# Binding a RelE/ParE toxin with a nanobody, one residue at a time

The target is a RelE/ParE family toxin of a type II toxin-antitoxin system, from Mammaliicoccus sciuri.

Target sequence: MRVYIEIVNKDLEKIRKSNSSTRNSVFGHISYLEGAGTEVRRPKADKVEKDIWELRPKKYRILYTYINNEAYLLVVFKKSGNKIPTKELELARKRLETLK

Starting nanobody, numbered sequentially along the chain: QVQLQESGGGLEQPGGSLRLSCATSGVGFNIFDIGWYRQAPGKQRELVATFVLGVMKFYADFVEGRFTISRDNAKNTVYLQMNGLRPEDTAVYYCHANAVSRRNGETGEYWGQGTQVTVSS

Predicted starting complex, target first:
């Protein structure tokens, strides 16, 4: 499945400069999504709400959506707890609406 | 397993050109980061150029536009075109990849055997 990363390019550039374990986990999860498509499984990915899914790499979370059998990364943020911060989820919803 | 096989190294004059090739195979794996490192005698291994997620290209500052990374997906091969070679480019060049297992999502790091590039002064 094609995965569009343009919305989060700046965040991925910063993560590229992080330590190799974190970097490989983040990019490895994006590559996992590309290979698995809609067949993603816990604990690597999970559904958050209607039309919003998450990838669960080390230290980060990536919110994304499926549109027309393609995936779009919406938000990348540093994990700070077990719950997605409200501001990140609101940003993901806003960005999703710009794609519809 | 991911396997990487390099070729194209050799002896060249300053200002000359070489093209390195890295043939890749990886049954059950997705390669998400692939490129080239080099190691000169007495120095630490350093990044030269890499493809990330098949689209993002990165070059080390010392490349200064002289090298170009490219790939041929039909041949599962990544290339490093090296132009404007300098004596300082003398090193062993390694193909390097990070890949994820399609089975369980675990990542791994893989290295080729290396190919010698020598630029005589």
């Amino acid at each position: 499945m094609r995965v569009y990363i343009e919305i989060v390019n700046k965040d991925l550039e910063k993560i590229r400069k992080s330590n190799s374990s974190t970097r490989n986990s983040v990019f490895g999860h994006i590559s996992y999504l590309e290979g698995a498509g809609t067949e993603v499984r816990r604990p690597k990915a999970d559904k958050v709400e209607k039309d919003i899914w998450e990838l669960r790499p080390k230290k980060y979370r990536i919110l994304y959506t499926y549109i027309n059998n393609e995936a779009y990364l919406l938000v990348v943020f540093k994990k700070s707890g077990n719950k997605i911060p409200t501001k990140e989820l609101e940003l993901a919803r806003k960005r999703l609406e710009t794609l519809k | 397993q991911v396997q990487l096989q390099e070729s194209g190294g050799g002896l060249e004059q300053p200002g000359g050109s070489l093209r390195l090739s890295c043939a890749t195979s990886g049954v059950g794996f997705n390669i998400f980061d692939i490129g080239w490192y080099r190691q000169a005698p007495g120095k630490q291994r350093e990044l030269v150029a890499t493809f990330v997620l098949g689209v993002m290209k990165f070059y080390a500052d010392f490349v200064e536009g002289r090298f170009t990374i490219s790939r041929d997906n039909a041949k599962n091969t990544v290339y490093l075109q090296m132009n404007g070679l300098r004596p300082e480019d003398t090193a062993v060049y390694y193909c390097h990849a990070n890949a994820v297992s399609r089975r369980n999502g675990e990542t791994g790091e893989y290295w080729g055997q290396g190919t010698q590039v020598t630029v005589s002064s």

Nothing here is measured: the structures are predicted, and each effect on binding is a computed judgement, drawn from how a structure prediction model rates the interface.

## CDR1 and CDR2 against the target's helices

Problem: N30 sits in CDR1 of the binder. Determine whether the N30I candidate retains, exceeds, or falls short of the predicted binding of the parent sequence.

Solution: It is predicted to fall short, so the substitution is dropped and the parent sequence stays as it was. N30 only brushes the target's S31 and G35. With I30 the model offers no pose reliable enough to read new contacts from. One possible reason is that isoleucine gives up asparagine's polar group and finds too little greasy surface in return.

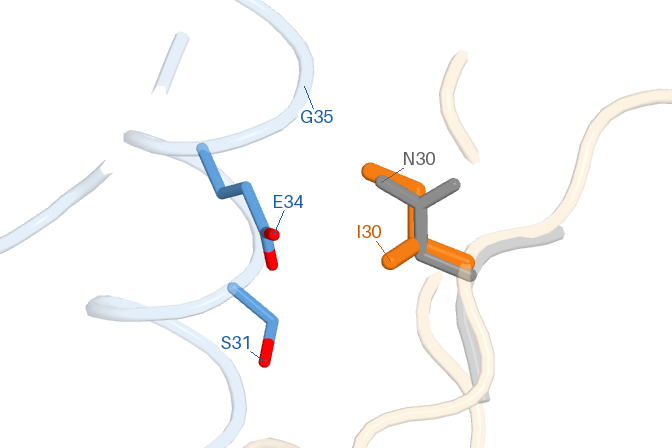
Close-up of N30I, with the old side chain in gray, the new one in orange and the target's S31, E34 and G35 in blue. Each close-up shows one of several predicted models, with close polar atoms joined by dashes; the discussion ignores those that don't recur across predictions.

Problem: L53 is in CDR2. Is binding to the target predicted to be preserved in the L53K candidate?

Solution: No, it is predicted to be reduced, and L53 stays. In the parent sequence, L53 nestles against the target's F27 and I30, two hydrophobic side chains. K53 has no trustworthy placement. Lysine's charge is probably a poor match for such greasy neighbors.

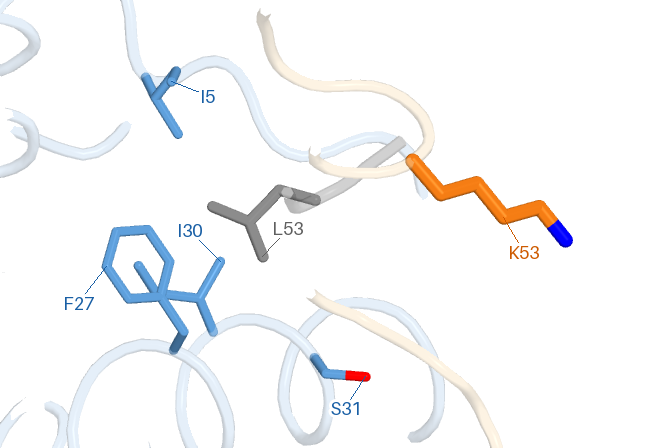
Close-up of L53K, with the target's I5, F27, I30 and S31.

Problem: Two substitutions now come together, L53F in CDR2 and N98H in CDR3. Rate the pair as a modification to the binder's predicted binding.

Solution: Harmful, most likely, and neither is kept. L53 covers F27 and I30, while N98 hydrogen-bonds to the target's N24. The model is unsure where both new side chains go. Phenylalanine is still hydrophobic, so its greater bulk may be the difficulty at 53, but the pair can't be separated.

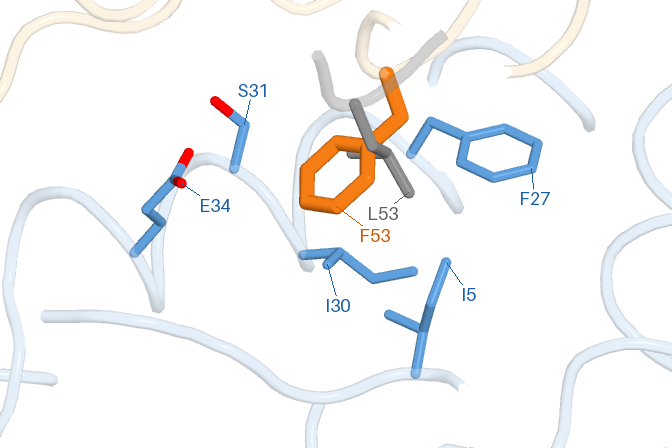
Close-up of L53F, with the target's I5, F27, I30, S31 and E34.

Problem: V55 is at the far end of CDR2. Briefly: V55A and predicted binding?

Solution: It is predicted to impair it, so V55 remains. The valine has only a light touch on I5, in a loop of the target, and the pose with A55 is too uncertain to compare. Alanine is smaller, which plausibly leaves less hydrophobic surface to offer I5.

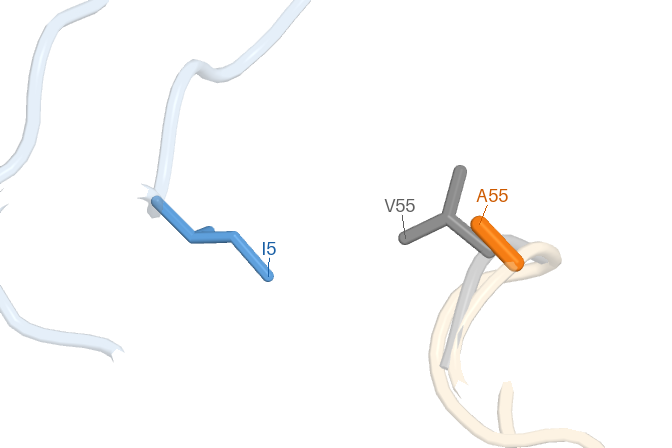
Close-up of V55A, with the target's I5.

## All three loops, from F27 to K44

Problem: This candidate carries F32M in CDR1, F58S in CDR2 and G105E in CDR3. Sorry for my English, but I want to ask: after these three, is the predicted binding to the target going down?

Solution: Yes, it is predicted to go down, and all three are dropped. F32 lies against N24, F27, G28 and S31, F58 rests on R16, and the backbone of G105 hydrogen-bonds to K44. None of the replacements is placed with confidence. Losing two aromatic side chains at once may well matter, though no single substitution can be blamed.

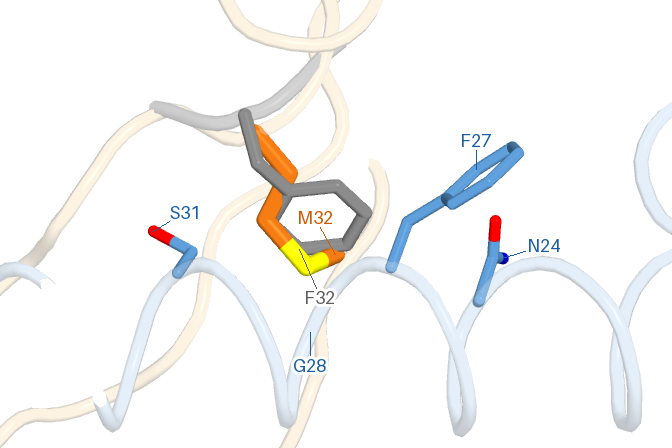
Close-up of F32M, the variant laid onto the earlier design's pose, with the target's N24, F27, G28 and S31.

Problem: L53F returns, this time with V100E in CDR3. Determine whether this candidate retains, exceeds, or falls short of the parent sequence's predicted binding.

Solution: It is expected to fall short, and the parent sequence is unchanged. L53 contacts F27 and I30, and V100 contacts S31. The model can't settle either new side chain. Glutamate swaps a small hydrophobic group for a charge, which is a likely handicap, but L53F may contribute too.

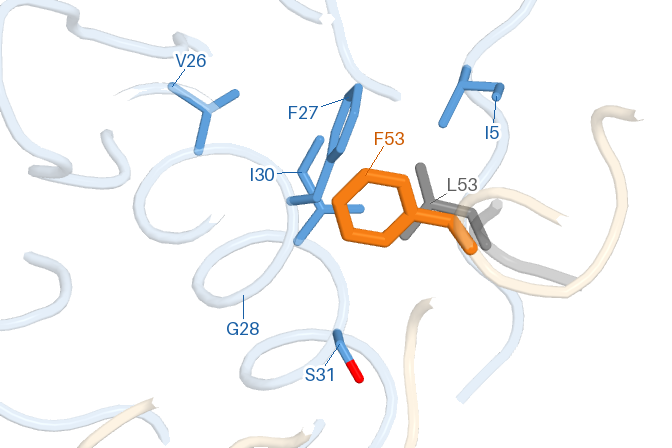
Close-up of L53F, the variant laid onto the earlier design's pose, with the target's I5, V26, F27, G28, I30 and S31.

Problem: Here V52M and V55G alter CDR2 while G105Q alters CDR3. Is the predicted binding to the target preserved?

Solution: No, the model expects it to be reduced, and the three are set aside. V52 sits on F27, V55 grazes I5, and G105 holds K44 through its backbone. The new contacts can't be read with any certainty. Glycine at 55 has no side chain to offer I5, which may be part of the loss.

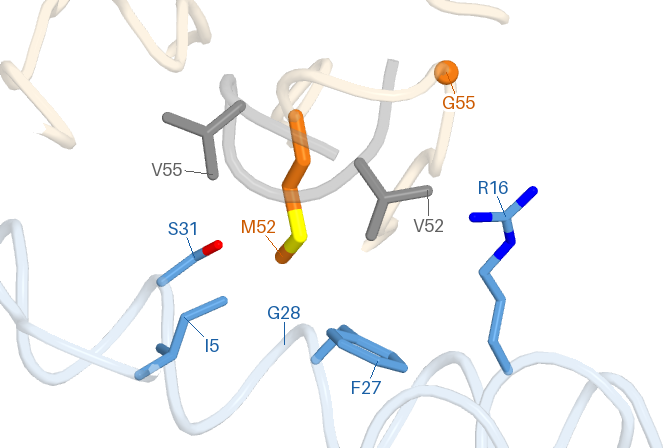
Close-up of V52M and V55G, with the target's I5, R16, F27, G28 and S31.

Problem: Now position 105 changes alone. Rate G105R as a modification to the binder's predicted binding.

Solution: Harmful, most likely, and G105 stays. Its hydrogen bond to K44 comes from the backbone, so the substitution doesn't remove the bonding group itself. Still, the pose with R105 is not dependable. A long side chain may simply be hard to fit where glycine has none.

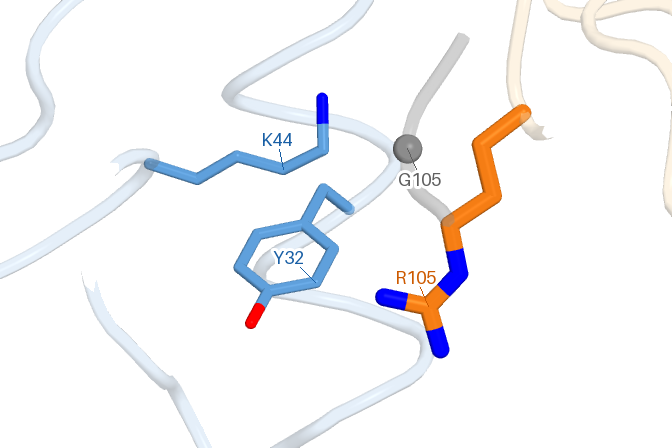
Close-up of G105R, with the target's Y32 and K44.

Problem: Position 53 is tried with a shorter hydrophobic residue. Briefly: L53V and predicted binding?

Solution: It is predicted to impair it, so leucine is retained. L53 touches F27 and I30, and V53 has no firm position to compare. Valine is hydrophobic but smaller, so it probably fills the space beside those two residues less well.

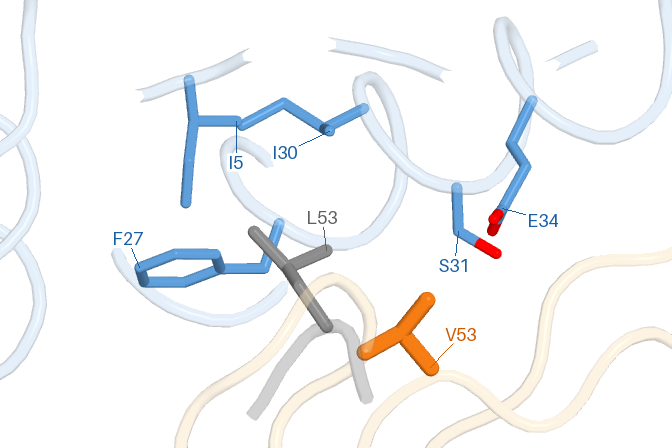
Close-up of L53V, with the target's I5, F27, I30, S31 and E34.

## Position 33, then V100 and V52

Problem: D33 is in CDR1. Sorry for my English, but I want to ask: after the D33E substitution, is the predicted binding to the target going down?

Solution: No, it is predicted to go up instead, and by a large margin, so E33 joins the parent sequence. D33 has no lasting contact with the target, whereas E33 forms a salt bridge with R16. The charge is the same but the side chain is longer, which likely lets it reach the arginine. Elsewhere, the N30 side chain gains a hydrogen bond to the backbone of S31, and L53 now also touches I5.

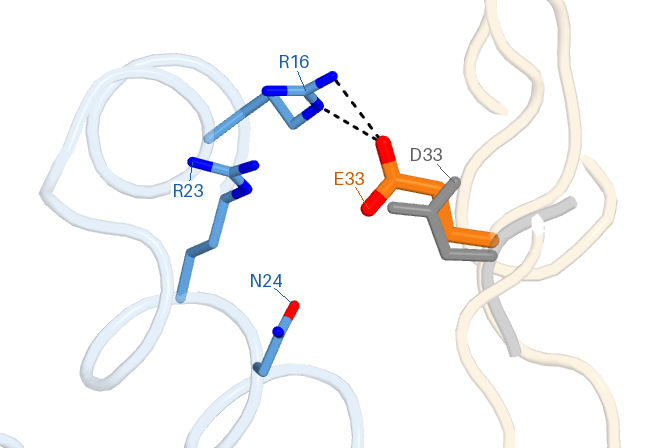
Close-up of D33E, with the target's R16, R23 and N24.

Problem: With E33 in place, attention turns to CDR3. Determine whether the V100Y candidate retains, exceeds, or falls short of the predicted binding of the parent sequence.

Solution: It is predicted to fall short, and V100 is kept. The valine contacts both S31 and Y32, while Y100 keeps only Y32. Tyrosine's bulk may prevent it from settling against both.

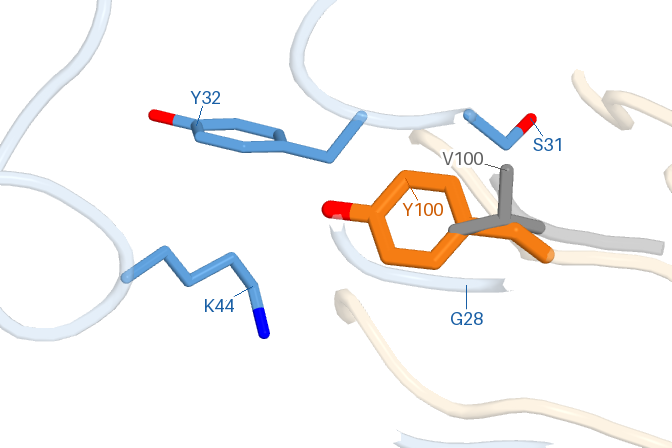
Close-up of V100Y, with the target's G28, S31, Y32 and K44.

Problem: Back in CDR2, is the predicted binding to the target preserved in the V52Q candidate?

Solution: No, it is predicted to be reduced, and V52 remains. The contacts don't explain this: Q52 stays on F27 and adds R16, M56 gains E13, and R102 gains G35. Perhaps a polar side chain is less at home against F27 than valine is, whatever else it touches.

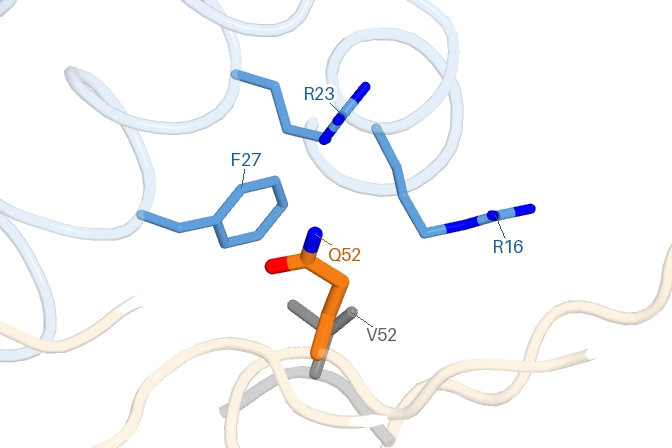
Close-up of V52Q, with the target's R16, R23 and F27.

## The CDR3 tip and its neighbors in CDR1

Problem: V100L and S101W change adjacent CDR3 residues. Rate the pair as a modification to the binder's predicted binding.

Solution: Harmful, most likely, and both are dropped. L100 keeps the valine's contacts with S31 and Y32. S101 barely meets Y32, and W101 makes no lasting contact at all, while N30 loses its hydrogen bond to the S31 backbone. A large tryptophan without a partner may disturb its surroundings, but the leucine isn't cleared.

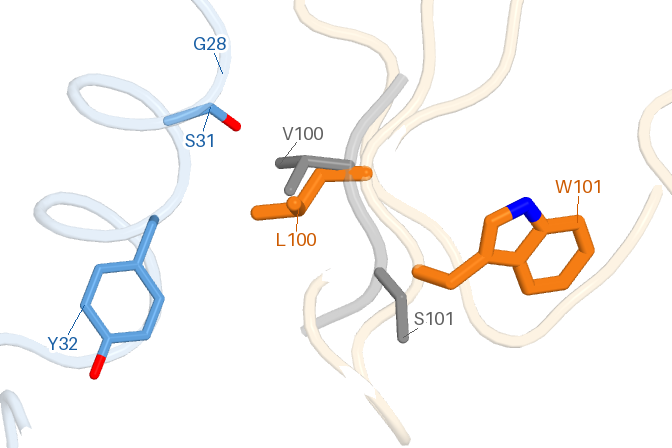
Close-up of V100L and S101W, with the target's G28, S31 and Y32.

Problem: F32L in CDR1 is paired with S101F in CDR3. Briefly: this pair and predicted binding?

Solution: It is predicted to impair it, and the parent sequence stands. L32 keeps N24, F27 and G28 but lets go of S31, and F101 finds no steady partner. E33 gains F27 and T107 gains N24, yet N30 loses its hydrogen bond, L53 loses I5 and V100 loses S31. Leucine lacks phenylalanine's flat aromatic ring, a possible factor, though the two substitutions remain entangled.

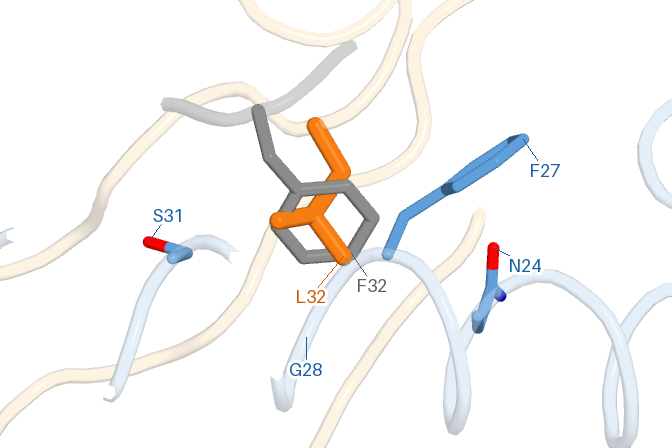
Close-up of F32L, with the target's N24, F27, G28 and S31.

Problem: This candidate combines V52Y and L53H in CDR2 with V100E in CDR3. Sorry for my English, but I want to ask: is the predicted binding to the target going down?

Solution: Yes, it is predicted to go down, and steeply, so none is kept. V52 meets F27, L53 meets I5, F27 and I30, and V100 meets S31 and Y32. No replacement has a pose worth trusting. Three hydrophobic side chains become more polar together, which probably costs greasy contact, but their shares can't be divided.

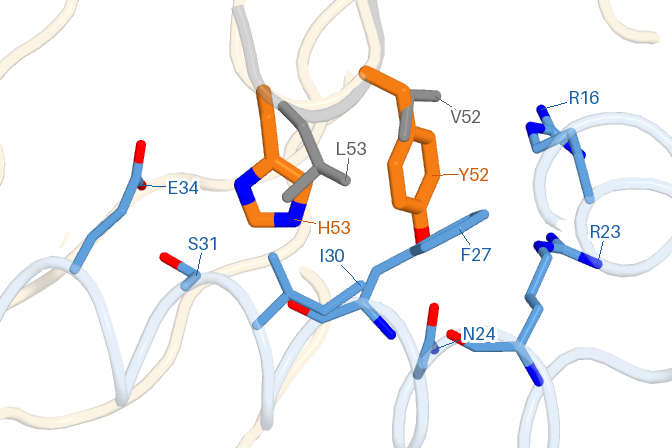
Close-up of L53H and V52Y, the variant laid onto the earlier design's pose, with the target's R16, R23, N24, F27, I30, S31 and E34.

Problem: N30I reappears, now alongside T107L at the end of CDR3. Determine whether this candidate retains, exceeds, or falls short of the parent sequence's predicted binding.

Solution: It is predicted to exceed it, and both substitutions are carried forward. N30 gives up its hydrogen bond to the S31 backbone, but I30 rests against S31 instead. T107 only skims N24 and G28, while L107 makes firmer contact with N24, and V100 adds G28. More hydrophobic surface may help here. N30I was predicted to do harm alone, before E33 was present, so its effect seems to depend on context.

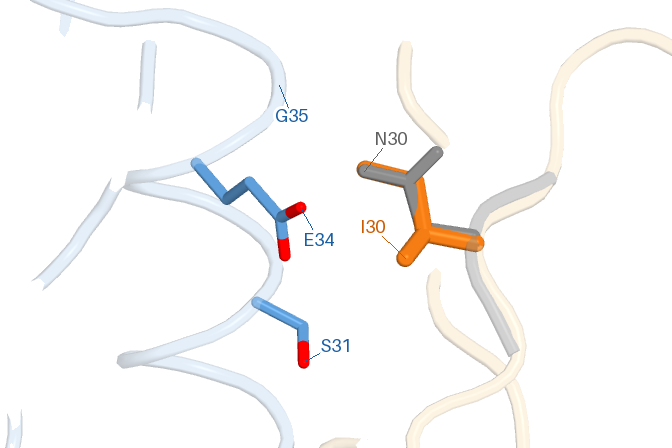
Close-up of N30I, with the target's S31, E34 and G35.

## The F32 contact and the CDR2 turn

Problem: F32G in CDR1 arrives with N98R and R103G in CDR3. Is the predicted binding to the target preserved?

Solution: No, it is predicted to be greatly reduced, and all three are rejected. F32 covers N24, F27, G28 and S31, whereas N98 and R103 make only faint contact with N24 and Y32. The new arrangement can't be read reliably. Glycine removes the whole aromatic side chain, a plausible major cost, though the other two changes may add to it.

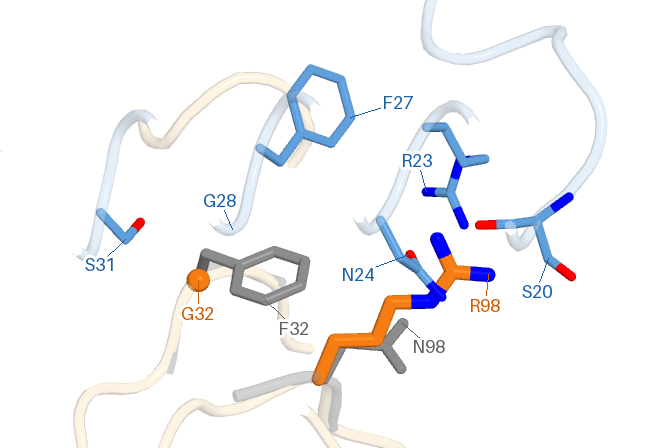
Close-up of F32G and N98R, the variant laid onto the earlier design's pose, with the target's S20, R23, N24, F27, G28 and S31.

Problem: G54R and M56L fall in CDR2, and G108A lies near the end of CDR3. Rate the three as a modification to the binder's predicted binding.

Solution: Beneficial, most likely, and all three are carried forward. G54 has no steady contact, while R54 forms a salt bridge with the target's E34. M56 touches L12, and L56 moves to I5. Position 108 has no lasting contact before or after. The new pairing of opposite charges is a likely contributor, but no substitution is isolated.

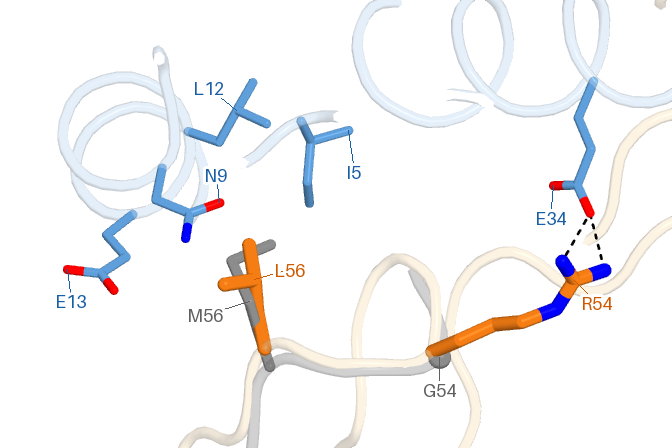
Close-up of M56L and G54R, with the target's I5, N9, L12, E13 and E34.

Problem: F32R in CDR1, R54K in CDR2 and R102N in CDR3 come as a set. Briefly: this set and predicted binding?

Solution: It is predicted to impair it severely, and the parent sequence keeps all three residues. F32 lies on N24, F27 and G28, R54 pairs with E34, and R102 lightly touches Y32 and G35. The new side chains have no dependable positions. Lysine preserves the charge at 54, so arginine's intrusion beside F27 looks the more likely problem, without proof.

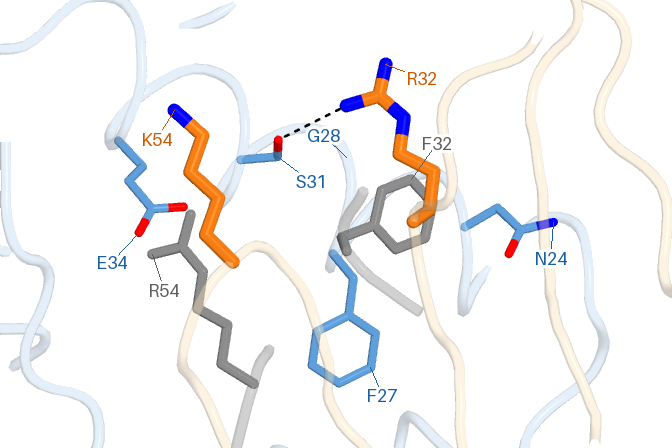
Close-up of F32R and R54K, with the target's N24, F27, G28, S31 and E34.

## The resulting design

The last parent sequence is the best overall, predicted to bind far better than the start. It carries N30I, D33E, G54R, M56L, T107L and G108A.

Final nanobody: QVQLQESGGGLEQPGGSLRLSCATSGVGFIIFEIGWYRQAPGKQRELVATFVLRVLKFYADFVEGRFTISRDNAKNTVYLQMNGLRPEDTAVYYCHANAVSRRNGELAEYWGQGTQVTVSS

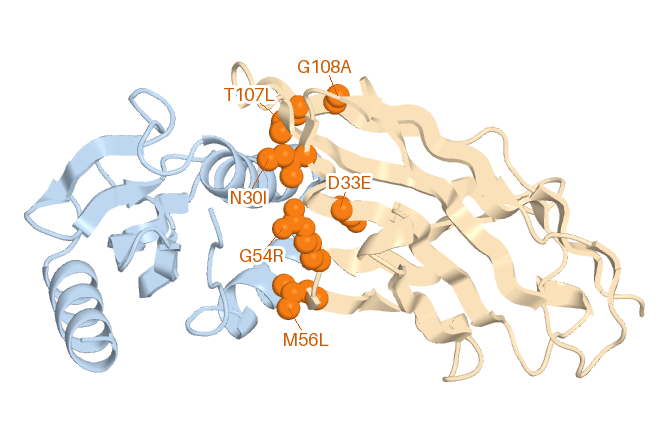
The whole final complex, target in pale blue and binder in pale orange, with the side chains that differ from the start as orange spheres.

## What this target wants from a binder

The predictions favor a hydrophobic center around the target's F27. Leucine suits position 53, where it meets I5, F27 and I30: lysine and valine each do worse alone, and phenylalanine and histidine do worse in company. Valine suits position 52, where glutamine alone falls short.

They also favor phenylalanine at 32. Methionine, leucine, glycine and arginine all accompany losses there, though never as the only change. F58, beside E13 and R16, has a similar but thinner case, resting on one combined candidate.

Around that center, charge should answer charge. Glutamate at 33, facing R16, has the clearest support, because it is tested alone and the predicted gain is large. Arginine at 54, facing E34, is promising but arrives with two other changes.

At the edges, modest hydrophobic residues are favored: valine at 55 near I5, and valine at 100 near G28, S31 and Y32, where tyrosine alone does worse. Leucine at 56 and 107 and isoleucine at 30 belong to combinations that improve the prediction, so their individual worth stays open.

What to avoid, on these predictions, is a charge at 53, a long side chain at 105 and, more tentatively, a large aromatic at 101, where neither one tried finds a steady partner.